# Substitutions in a minibinder against ribosomal protein S18-alanine N-acetyltransferase

The target is ribosomal protein S18-alanine N-acetyltransferase from a Solirubrobacterales bacterium. The site is a largely helical surface with exposed hydrophobic side chains and a few polar and basic ones.

Target sequence: MPNSGSNETAETPKPDLPPADRSDGPPIRAITFADLPAVSALERRSFTSPWSPGMFVLEMSKAGSVSLAADEAGRITGYVVLTRFDLAWHLMNVAVAPEGRRRGLATRLIEAALARIPAGSPVTLEVRPSNVPAIALYESLGFRARGFRKGYYPDTGEDALVMWRGDPERAGVPAAVLGDPPPGKH

Starting binder, 65 residues in three helices: MEEFKRKLRQIVVDIGELLGFEPEFTRELFEDSFEVILPSSPEQARKIAEHLEEGRRKLREAAAQ

Predicted structure:
Amino acid sequence: MPNSGSNETAETPKPDLPPADRSDGPPIRAITFADLPAVSALERRSFTSPWSPGMFVLEMSKAGSVSLAADEAGRITGYVVLTRFDLAWHLMNVAVAPEGRRRGLATRLIEAALARIPAGSPVTLEVRPSNVPAIALYESLGFRARGFRKGYYPDTGEDALVMWRGDPERAGVPAAVLGDPPPGKH
Amino acid sequence: MEEFKRKLRQIVVDIGELLGFEPEFTRELFEDSFEVILPSSPEQARKIAEHLEEGRRKLREAAAQ
């Protein structure tokens, strides 16, 4: 599904909680036009079906989108895109370059994006069930498994695990659109 | 439609030149990506164009300093 929405790049995010071990990390700021080649290159290295550069411009143009990058002295070491669909937000992309891994950068990027949306906003994502480290990260940020989308990943045939932070019903998402969860999984 | 696409192409080309993008990247930015995703609605297309126009204006102002 293509990610559509407007970019809210005018405000600097304020951290809600200063993480003690991540206070020295790179600044996190809105993606700019100058960042497009670096962000697109990282996207291509990170995903089998990468977004085109134009998809990033589309998101940057939406009021209902938050597109942030980690800027380590002029180098883009990670980025995150959070986009509004109807009454919910969707964590569309998060990627971290190898030099930024194991330093909590993905956590910082997602926290910064979440700080840019109204408090209590429901947020959802899809993740491969085999991606145990990503699932653990999302759980630490308050996401919980709520369902599956069958055959979501065409390269492996893997179902997507659907996770939510907050209440899907407050976003107007009926349970029928979340796919078929396996028995005993949420 | 064709006039809007020509205007948008010129804005993207100008931004690419101002920022020193490789020509292939500028082409991909417009031709392969914008033509596929741009026509979501006339209002959204106008907002994208306005965002790009403002970006070009700011880049030109910075270059003139």

In the starting complex, binder L19, H51 and L52 gather around target F33, while binder F25 and L29 lie against target L36 and P53. Binder E28 forms a salt bridge with target R44. All structures and effects on binding described here are computed, not measured. Each candidate is built on and compared with the template, the best design up to that point.

## F25W

Predicted affinity falls sharply with F25W. In helix 2, binder F25 spans target L36, P37, S40 and P53, whereas tryptophan retains only P53. The binder shifts, and its E28 loses the salt bridge to target R44. The larger indole probably does not fit where the phenyl ring sits, and contacts gained elsewhere do not compensate.

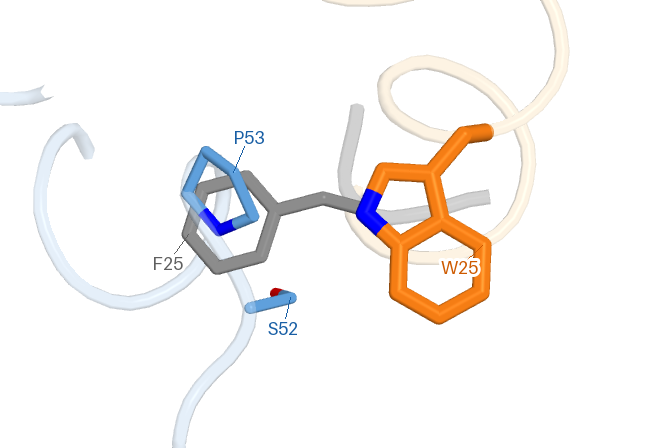
F25W near target S52 and P53, with the old binder laid onto the new pose; old side chains are gray, new ones orange and target residues blue. Throughout, dashed lines are the polar contacts of just the one model drawn; the text follows the consensus of the predictions, so the two can differ.

## F25W/S33H

This candidate is far inferior by the score, and no reliable binding mode emerges. In addition to enlarging binder F25, it replaces binder S33, which hydrogen-bonds to the backbone of target G54. Histidine may crowd that close approach, but F25W is already very costly alone.

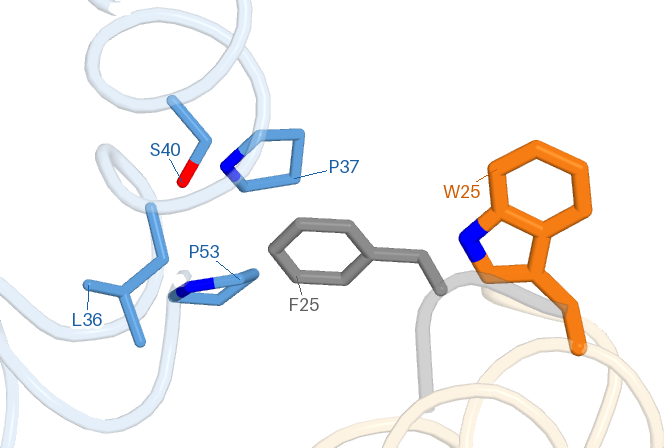
F25W with target L36, P37, S40 and P53, the candidate superposed on the template's pose.

## F34L/H51K

F34L/H51K is predicted to bind worse. Binder position 34, in helix 2, has no persistent target contact with either side chain. In helix 3, lysine preserves the contacts of H51 with target M60 and S61 but loses target F33. The missing ring-to-ring contact could matter, as could altered packing within the binder from F34L.

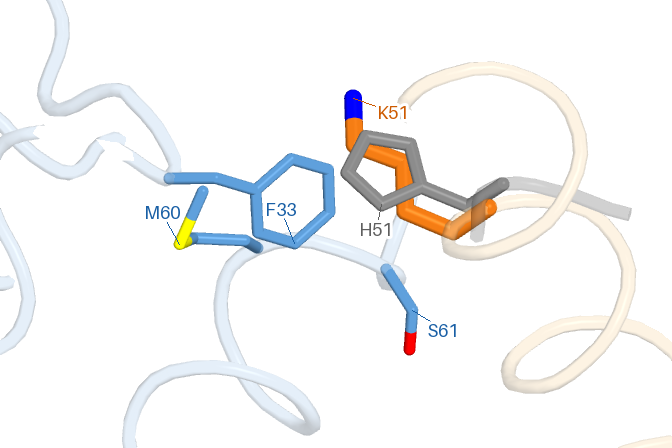
H51K beside target F33, M60 and S61.

## E28T/F34L

Predicted affinity is much lower for E28T/F34L, and the binder's placement becomes uncertain. Binder E28 pairs with target R44 and rests against target P53. Threonine cannot form that salt bridge, and its branched side chain is less suited to a helix. Either effect is plausible, although a contribution from F34L cannot be excluded.

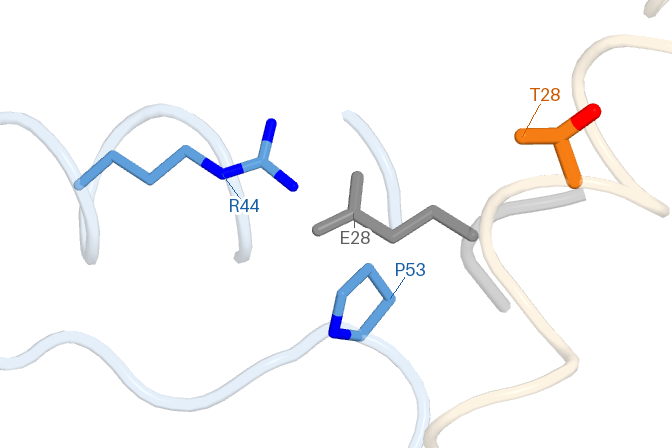
E28T with target R44 and P53, the candidate superposed on the template's pose.

## I15Y

The single substitution I15Y is predicted to bind far worse. Binder I15, in helix 1, only grazes target F33, and tyrosine engages it more fully. Binder F21 and L29 also gain contact with that ring, while binder H51 loses it. These changes do not readily explain so large a loss, and they show that added contact need not improve a design.

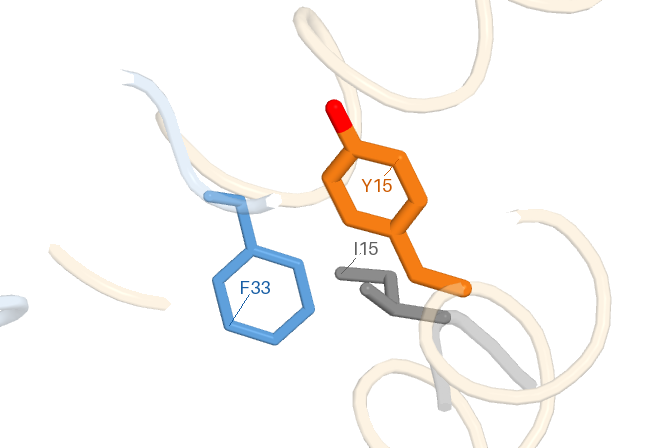
I15Y next to target F33.

## L19I/L52P

With L19I/L52P, predicted affinity drops steeply, and the complex cannot be modelled with confidence. In the template, binder L19 covers target F33 and A34, and binder L52 meets target F33 and V57. Proline lacks a backbone amide hydrogen and probably distorts helix 3, while isoleucine changes the shape offered by helix 1. Their effects are not separated here.

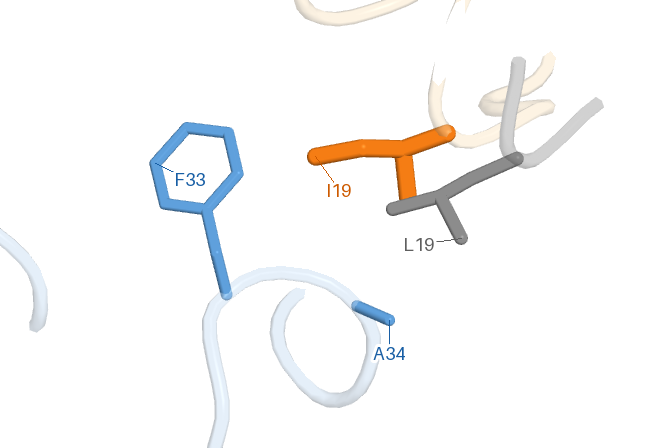
L19I beside target F33 and A34.

## I37M/Q44W

Predicted affinity rises with I37M/Q44W, which becomes the template. Both original side chains lie at the fringe of the interface. Methionine in helix 2 now reaches target G54, and tryptophan in helix 3 rests on target L58. Larger nonpolar groups may bury more surface at this edge, though neither substitution can be credited alone.

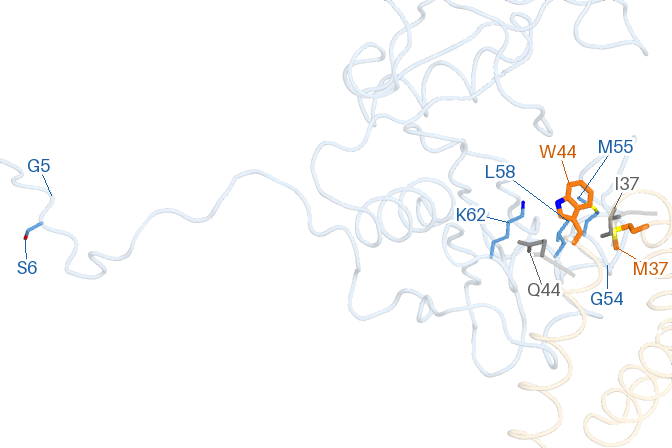
I37M/Q44W with target G5, S6, G54, M55, L58 and K62.

## D32S/M37I

D32S/M37I is superior by the score and is carried forward. Binder D32 has no stable partner on the target, but serine hydrogen-bonds to the backbone of target G54, a bond that binder S33 gives up. The restored I37 makes no lasting contact, and binder V36 now meets target G54. A small neutral hydroxyl plausibly suits this exposed backbone better than a carboxylate, although the reversion may also contribute.

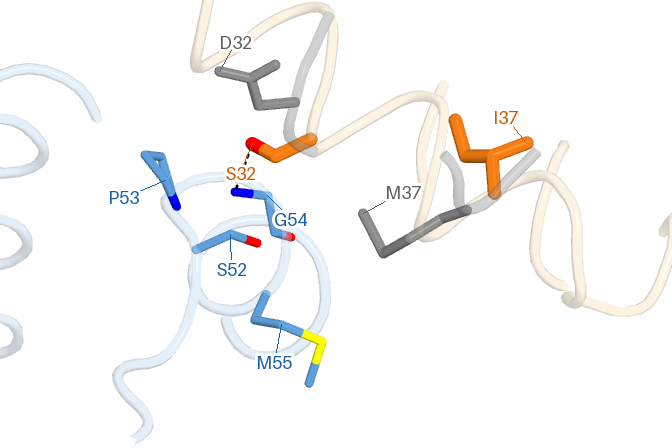
D32S/M37I near target S52, P53, G54 and M55.

## E28F/S33Y

For E28F/S33Y, predicted affinity is lower. Phenylalanine still touches target P53 but cannot form the salt bridge with target R44. Tyrosine gives up the marginal contacts of binder S33 with target G54 and V57, and binder V36 disengages from target G54 and L58. Lost charge pairing and added bulk may both unsettle helix 2.

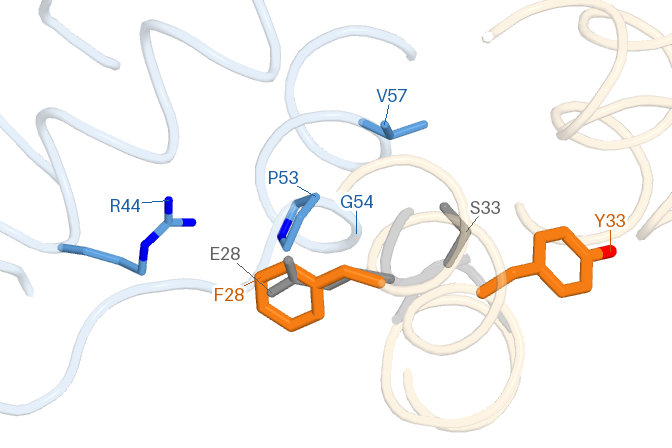
E28F/S33Y with target R44, P53, G54 and V57.

## H51Q/L52H

This pair is predicted to bind much worse and yields no dependable pose. Both positions in helix 3 normally contact target F33, with binder H51 also reaching target M60 and S61, and binder L52 reaching target V57. Replacing leucine with a polar ring probably spoils this hydrophobic patch, and glutamine may add to the cost.

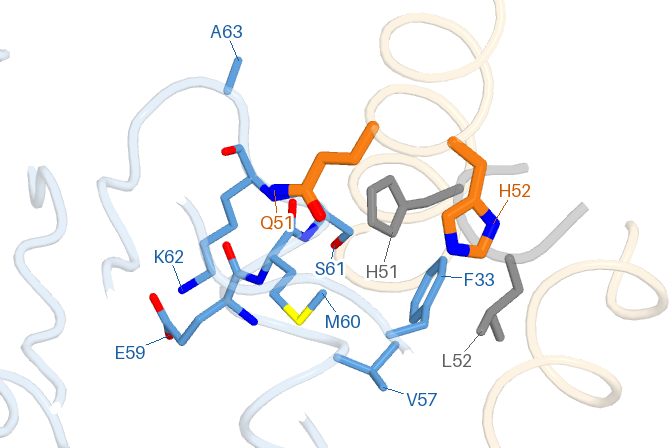
H51Q/L52H superposed on the template's pose, with target residues including F33, V57, M60 and S61.

## P39A

P39A is predicted to bind better and joins Q44W and D32S in the template. Neither proline nor alanine at this helix 2 position holds a contact with the target, although binder F25 gains one with target S40. The benefit is presumably indirect, perhaps because alanine allows a more regular helical backbone.

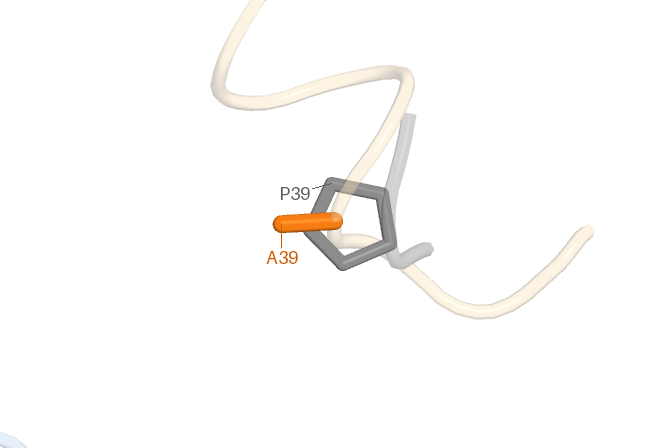
P39A, with no target residue near enough to be drawn.

## F25W/L52Q

Predicted affinity falls heavily for F25W/L52Q, and no trustworthy arrangement is found. Tryptophan again replaces the phenyl ring that fits against target L36, P37, S40 and P53. Glutamine puts a polar amide where binder L52 meets target F33 and V57, so two hydrophobic patches are probably compromised together.

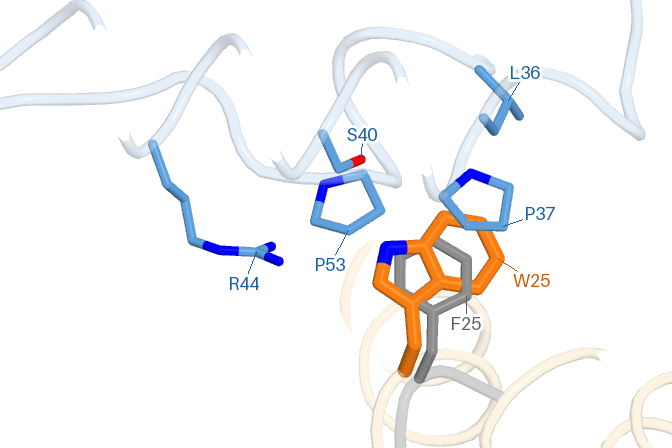
F25W among target L36, P37, S40, R44 and P53.

## V36T/H51K

V36T/H51K leaves predicted affinity about the same, and the template is retained. Threonine, similar in shape to binder V36, keeps target G54 and L58 but loses M55. Lysine here maintains contact with target F33, M60 and S61, probably through its methylene chain. This hints that the loss with F34L/H51K depends on F34L or on the earlier template.

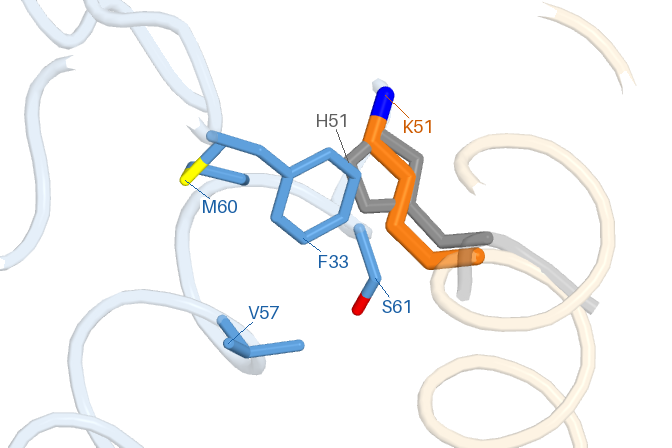
H51K with target F33, V57, M60 and S61.

## L19K

By the score, L19K is far inferior. Lysine in helix 1 stays against target A34 but loses leucine's contact with target F33. As the only substitution, it isolates the importance of binder position 19, where a branched hydrocarbon appears to cover the aromatic ring much better than a flexible, charged chain.

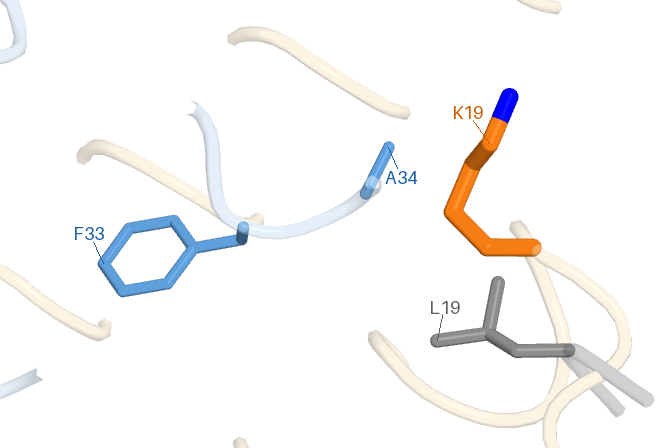
L19K beside target F33 and A34.

## F21Y/F25S

Predicted affinity is far lower with F21Y/F25S, and the binder adopts a different pose. Serine retains none of the contacts of binder F25. At binder loop position 21, tyrosine leaves target A34 and P37 for S40, R44, S52 and P53, and hydrogen-bonds to the backbone of target W51. It seems to occupy part of the surface vacated by F25 without making up for it.

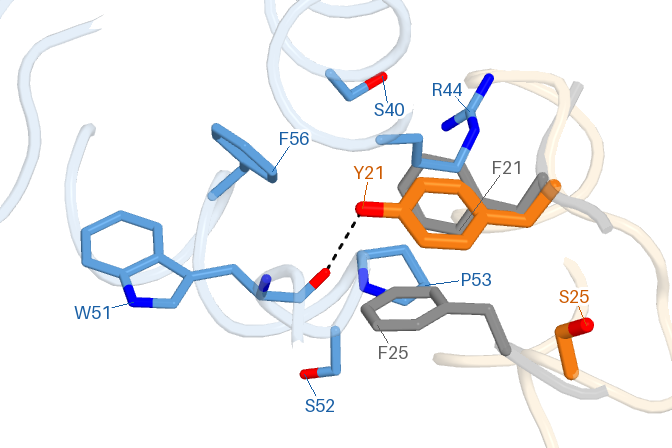
F21Y/F25S with target S40, R44, W51, S52, P53 and F56, the old binder laid onto the new pose.

## L19Y/F25I

The L19Y/F25I candidate is predicted to bind far worse, and its position on the target is unresolved. Tyrosine may be too large for the place of binder L19 against target F33 and A34. Isoleucine lacks the broad, flat face with which binder F25 spans its patch. Either change could account for the loss.

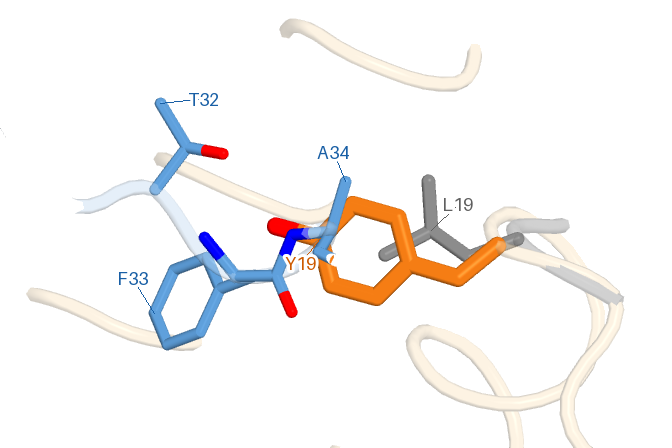
L19Y near target T32, F33 and A34, the candidate superposed on the template's pose.

## S33L/H51K

S33L/H51K is roughly level with the template by the score and is not adopted. Leucine turns the glancing contacts of binder S33 with target G54 and V57 into fuller ones, and lysine again preserves those with target F33, M60 and S61. Both substitutions appear tolerated, unless opposing effects cancel.

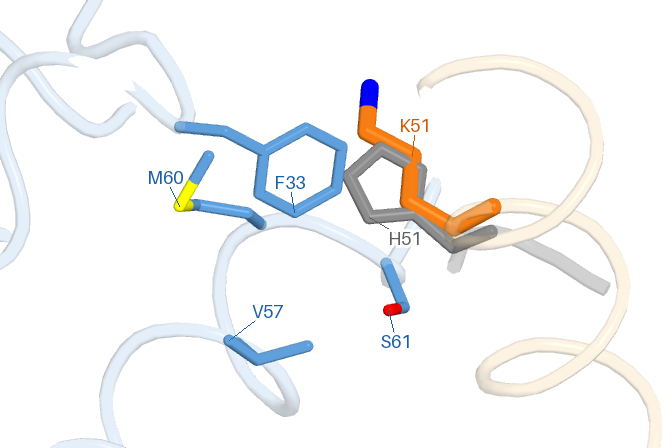
H51K against target F33, V57, M60 and S61.

## D32S/P39A/Q44W and the preferences of the site

The best design overall is the template obtained with P39A, carrying D32S/P39A/Q44W. Its predicted affinity is far higher than that of the starting binder, and its interface is modelled with confidence. In this complex, binder W44 lies against target K62 rather than L58.

Final binder sequence: MEEFKRKLRQIVVDIGELLGFEPEFTRELFESSFEVILASSPEWARKIAEHLEEGRRKLREAAAQ

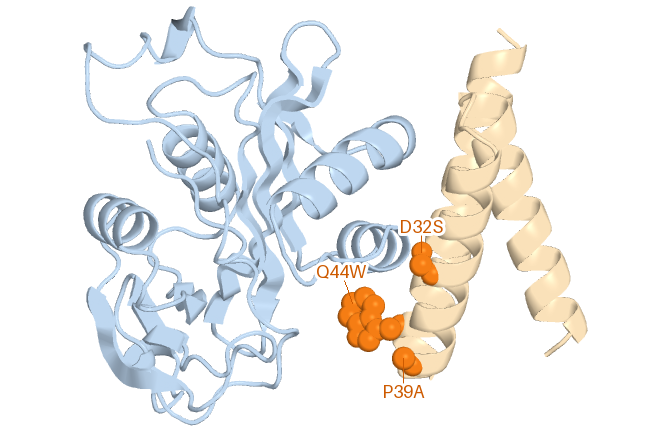
The final complex, with the target pale blue, the binder pale orange and side chains that differ from the start as orange spheres.

The predictions favor closely fitted hydrophobic side chains on two patches. Binder F25, supported by L29 and F21, covers the surface formed by target L36, P37, S40 and P53. Every replacement of F25 accompanies a large loss, though only tryptophan is tested alone. Binder L19 and L52 flank target F33, and leucine is the preferred residue among those tried at both, with the evidence for position 52 coming only from paired substitutions.

Around these patches, the favored binder has glutamate at 28 facing target R44, a small hydrogen-bonding serine at 32 for the backbone of target G54, and nonpolar V36 and I48 against target L58. It also carries tryptophan at the peripheral position 44 and alanine in place of proline at 39. In the later template, binder position 51 appears to accept lysine, 36 threonine and 33 leucine, without net gain.

The predictions argue against resizing binder F25, putting lysine at 19 or tyrosine at 15, and, less directly, against removing the acid at 28 or placing proline or polar residues at 52.